The target was the leucine-responsive regulatory protein, a bacterial transcription regulator. The site combined a β-strand, a neighbouring helical surface and the loop between them, and the binder was a nanobody.

Target sequence: MSLNQVDRQILALIQKDASLSTAEIADKVGLSQSPCWRRISRLEQEGYIKGKVAILEPKKLGFDMLVYAHVRLSSHGRTQLAEFEELIQSYDEVTECYTMAGTMDFMLRIISKGIEGYEQFVRDKLLSLDYVQEVHSNVTMTCVKRSTSLPL

Starting nanobody: EVQLVESGGGLVKPGGSLRLSCAASGFTFRIDFMAWFRQAPGKEREFVSAISRGGSTLYADSVKGRFTISRDNAKNSLYLQMNSLRAEDTAVYYCAAIVWIGPLSYKKYWGQGTLVTVSS

Residues were numbered sequentially along each chain, not by an antibody scheme. All structures and effects were computed rather than measured, each effect coming from a comparison of predicted interfaces.

Initially, the binder's CDR3 ran along target strand Q133–S137, held by backbone hydrogen bonds, while its L104 and Y106 reached the helical surface. Binder framework residues F37, R45 and W110 surrounded target loop residue D130. Each step modified the parent sequence, meaning the best design so far.

Step 1 combined P103S, Y106H and K107F, and was expected to reduce affinity sharply. Binder Y106 had rested against target V122 and L127, K107 had formed a salt bridge with target E134, and P103 had grazed target S137. The variant could not be placed reliably, perhaps because a hydrophobic contact and a charge pair were disturbed together.

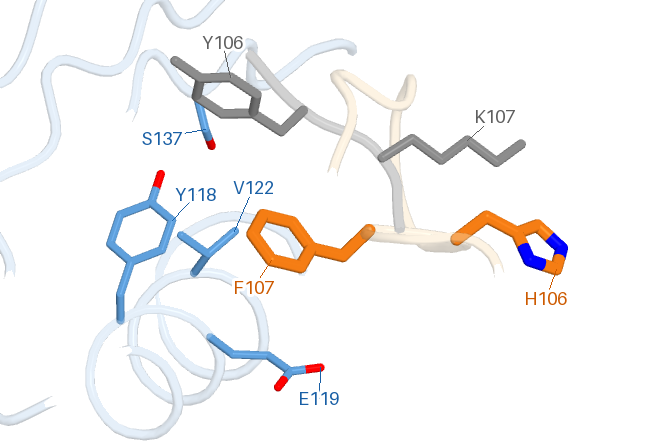
Y106H and K107F near target Y118, E119, V122 and S137, with the old binder overlaid on the new pose (old side chains gray, new orange, target blue). Only one of the repeated predictions is pictured each time, with dashes for its possible hydrogen bonds; a bond that most other predictions lack is treated as absent in the text.

Step 2, I101T, brought a large predicted loss of affinity. The isoleucine had leaned on target H136, whereas threonine left the binding mode uncertain. Threonine keeps the β-branch but is smaller and polar, suggesting that branching alone was insufficient.

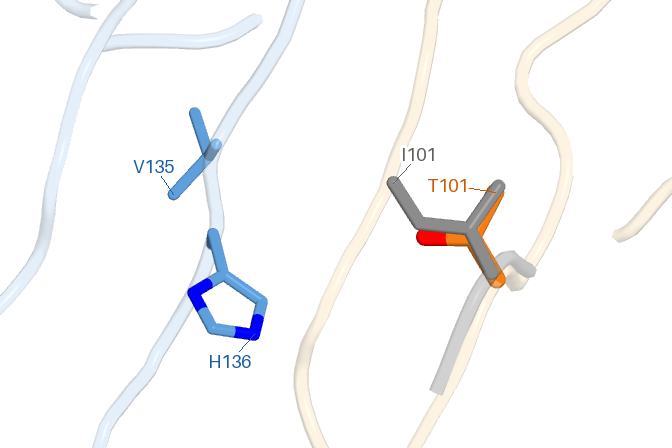
I101T beside target V135 and H136.

In step 3, F33M, I101N and S105F were expected to weaken binding greatly. Binder F33 had contacted target R123, while I101 and S105 had flanked target H136, the serine also hydrogen bonding to the target S137 backbone. Phenylalanine's side chain cannot make that bond, but no dependable complex emerged and the three effects were inseparable.

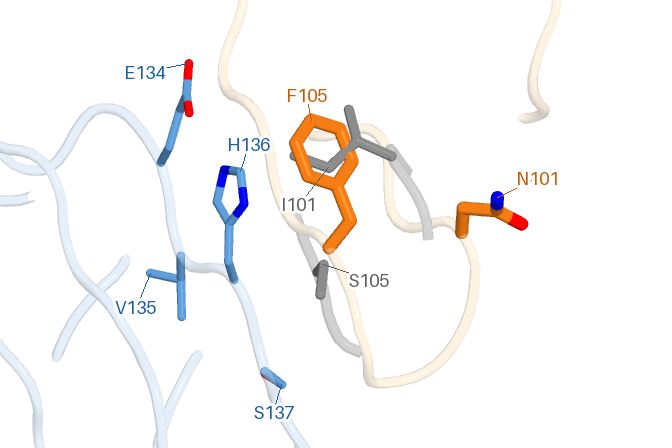
S105F and I101N along target E134–S137.

Step 4 paired Y106F with K107T, lowering the expected affinity. Phenylalanine preserved the ring that had faced target V122 and L127 but lacked the hydroxyl, and threonine removed the charge opposite target E134. With the new arrangement unresolved, either could have been responsible.

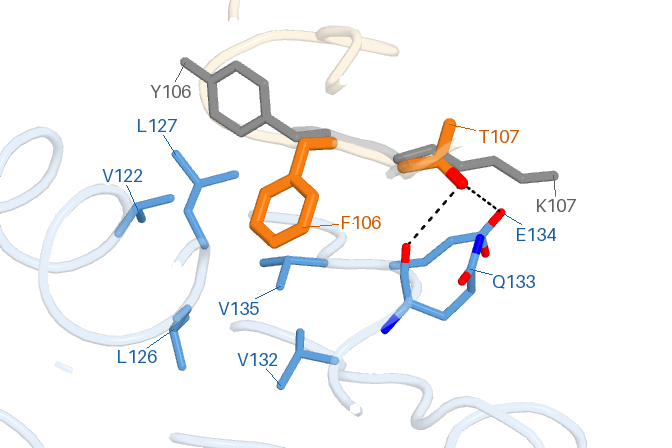
Y106F and K107T among target V122, L127 and V132–V135.

K107N stood alone in step 5, and predicted affinity fell steeply. The binder had no well-defined placement. A neutral amide cannot replace the salt bridge to target E134, so the lysine's charge probably helped despite the positive target R72 nearby.

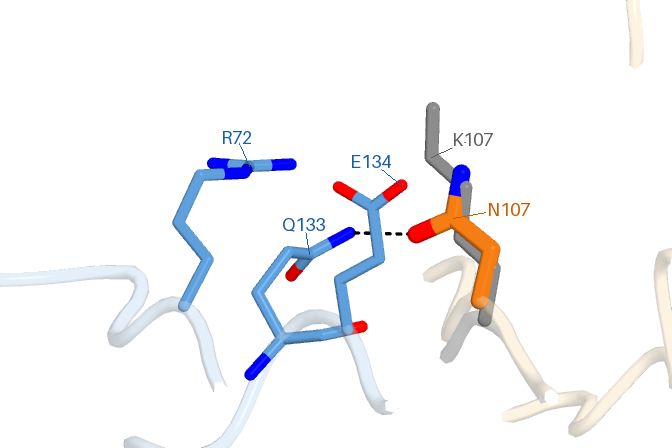
K107N near target R72, Q133 and E134.

Step 6 introduced F33V and I101V, which were expected to reduce affinity substantially. Both stayed hydrophobic but offered less surface to their respective target partners, R123 and H136. Looser packing was a plausible cause, although the model was too uncertain to show it.

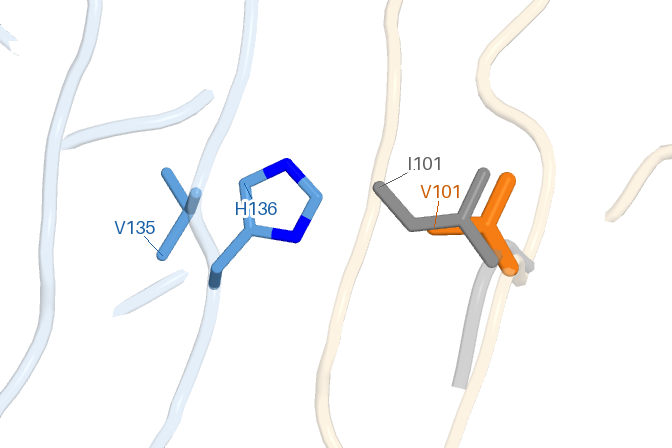
I101V next to target V135 and H136.

For step 7, I101M, the prediction was much weaker binding. Methionine is nonpolar but unbranched and flexible, and it yielded no trustworthy complex. Together with I101T, this suggested that isoleucine's shape and hydrophobicity both mattered beside target H136.

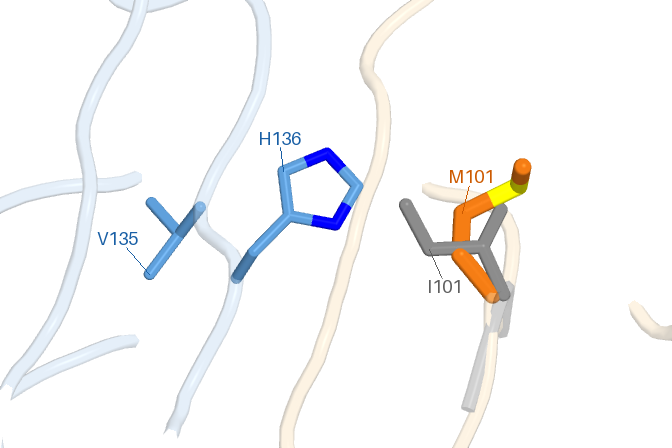
I101M with target V135 and H136.

Step 8 made K107R, which was expected to enhance affinity. Arginine kept the packing and salt bridge with target E134 and remained close to target R72. Elsewhere, binder F47 gained contact with target S128, and binder L58 with target D124. The broad guanidinium group may have suited the carboxylate better, although its partners were unchanged. This variant replaced the starting design as the parent sequence.

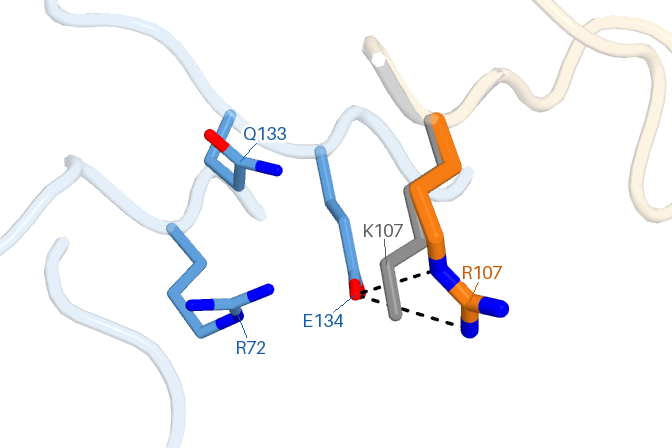
K107R near target R72, Q133 and E134.

With I101Q and S105M in step 9, expected affinity dropped far below the parent's. Glutamine put a polar group where isoleucine had met target H136, and methionine lacked the hydroxyl that had bonded to the target S137 backbone. Either could have contributed, and the new contacts could not be established.

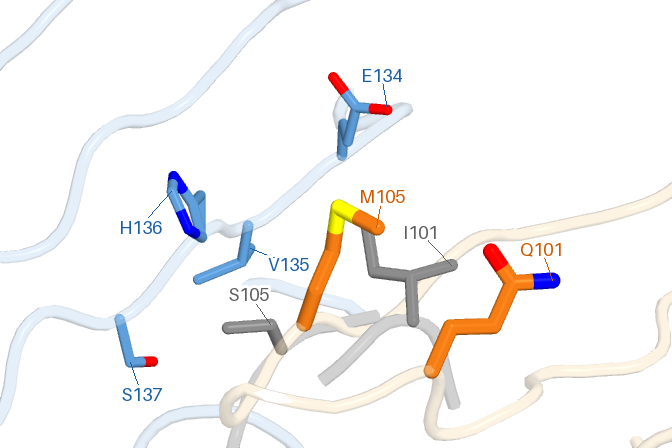
S105M and I101Q along target E134–S137.

Step 10, S105T with Y106I, was predicted to cut affinity heavily. Threonine retained a hydroxyl, but isoleucine removed the aromatic ring from target V122 and L127. Lost packing or crowding by adjacent β-branched residues might have explained why no convincing complex formed.

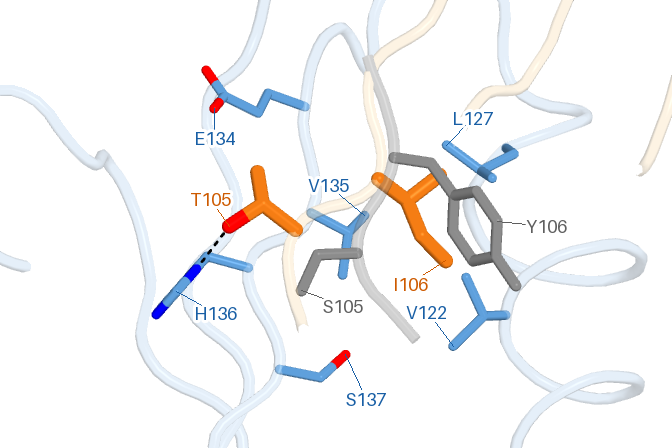
Y106I and S105T with target V122, L127 and E134–S137.

Step 11 joined L58N to K108L and was expected to reduce affinity. Leucine kept the contact with target L127 and the main-chain bonds to target Q133, but lost lysine's hydrogen bonds to the backbone of target L127, L129 and V132. Binder N58 left target D124 and only brushed R123, which also lost binder F33. A new salt bridge between binder R45 and target D130 apparently did not compensate. The target's backbone carbonyls probably favored an ammonium group, although K108L was not tested alone.

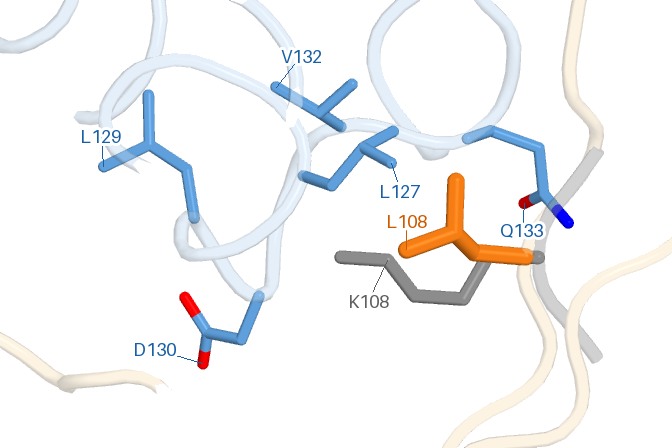
K108L amid target L127, L129, D130, V132 and Q133.

In step 12, F29E and F33H raised the predicted affinity. Binder position 29 made no persistent target contact before or after. Histidine kept the contact with target R123 and added L127, while binder D32 gained a salt bridge to R123. A smaller, polar ring may have fitted this partly charged surface better, but an indirect effect of E29 remained possible. Both substitutions entered the parent sequence.

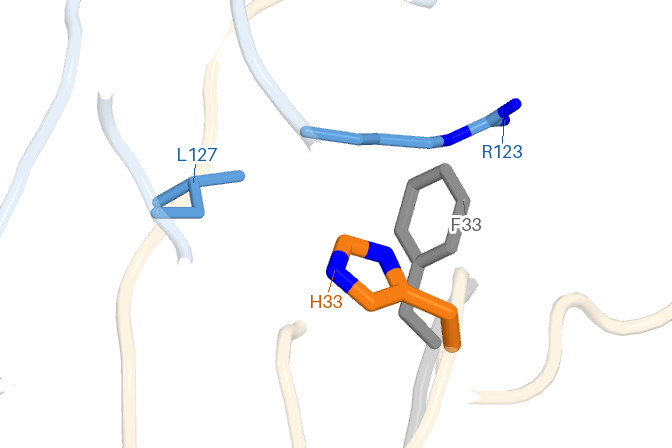
F33H against target R123 and L127.

I101F, R107Y and K108L made up step 13, with a severe reduction in affinity expected. Binder I101 had only skimmed target H136 in this parent. The other two substitutions removed the charges that had engaged target E134 and the backbone around the target loop. That was a likely cost, though no reliable geometry was available to confirm it.

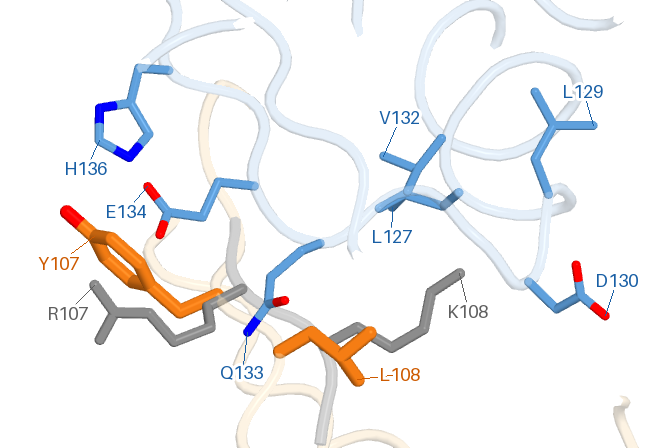
K108L and R107Y near target L127, L129, V132 and E134.

Step 14 brought together S52T, P103F and S105N, which were expected to enhance affinity. Binder T52 reached target R123, where serine had made no lasting contact. Binder N105 kept the hydrogen bond to the target S137 backbone and added packing against H136, while binder F103 only lightly touched target I115, S137 and V139. Binder L104 also gained a main-chain bond with target S137. Better strand pairing may have helped, but no substitution could be credited individually. All three were carried forward.

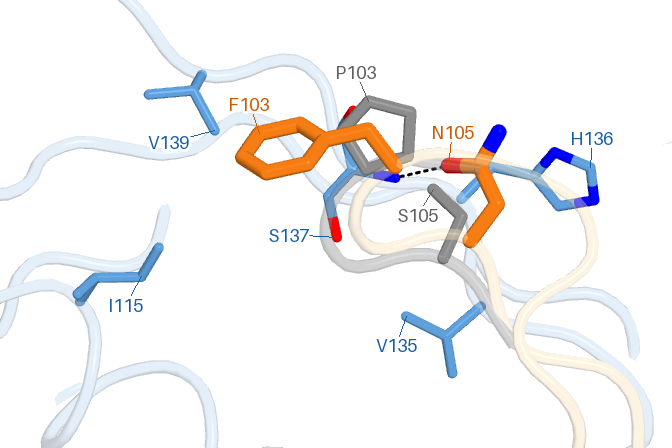
S105N and P103F near target I115, H136, S137 and V139.

Step 15 applied D32I and L58R, and the expected affinity declined greatly. Binder D32 had formed a salt bridge with target R123 despite the nearby negative E119, and L58 had lain against target D124. Neither replacement held a stable contact, even though arginine could in principle pair with aspartate. Binder H33, F47 and T52 also lost target L127, S128 and R123, respectively, suggesting that this flank had loosened. The parent was retained.

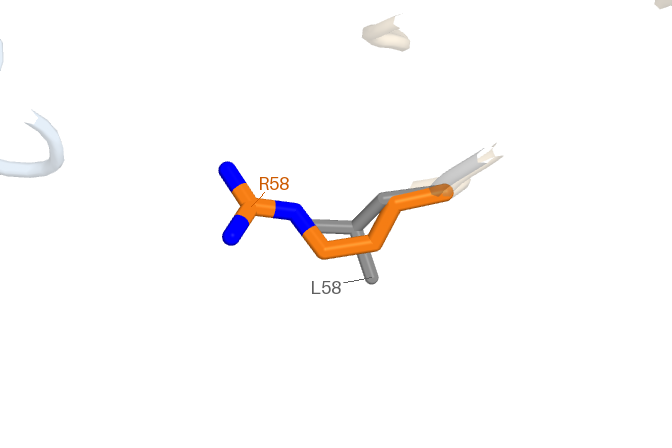
L58R with the old binder overlaid on the new pose and no target residue near enough to draw.

The best design came from step 14 and carried F29E, F33H, S52T, P103F, S105N and K107R. Its interface was confidently modelled, and its expected affinity was far above that of the start.

Final sequence: EVQLVESGGGLVKPGGSLRLSCAASGFTERIDHMAWFRQAPGKEREFVSAITRGGSTLYADSVKGRFTISRDNAKNSLYLQMNSLRAEDTAVYYCAAIVWIGFLNYRKYWGQGTLVTVSS

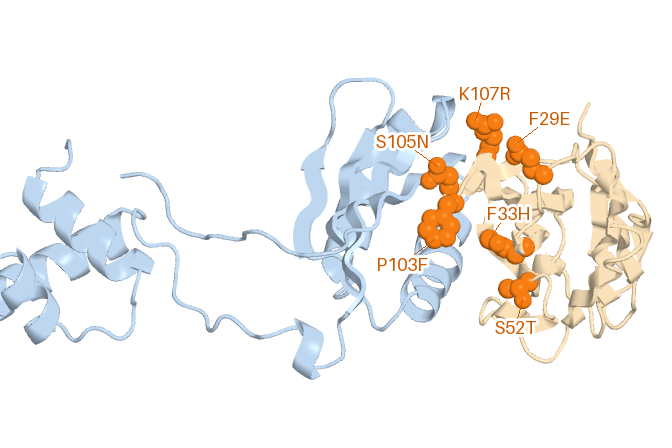
The whole final complex, with the target pale blue, the binder pale orange and side chains differing from the start as orange spheres.

Overall, the predictions favored a CDR3 paired with target strand Q133–S137 and bearing two positive side chains: arginine at 107 for target E134, and lysine at 108 for the backbone around the target loop. They also favored isoleucine at binder position 101 and a small hydrogen-bond donor, serine or asparagine, at 105, with L104 and Y106 covering the target's hydrophobic helical surface. On the flank, the preferred design placed binder D32, H33 and T52 around target R123, L58 against target D124, and framework side chains over target S128 and D130. The clearest changes to avoid were replacing I101 and neutralizing position 107. Evidence from combined substitutions also argued against replacing Y106, putting bulky hydrophobic residues at 105, or giving up D32, L58 or K108.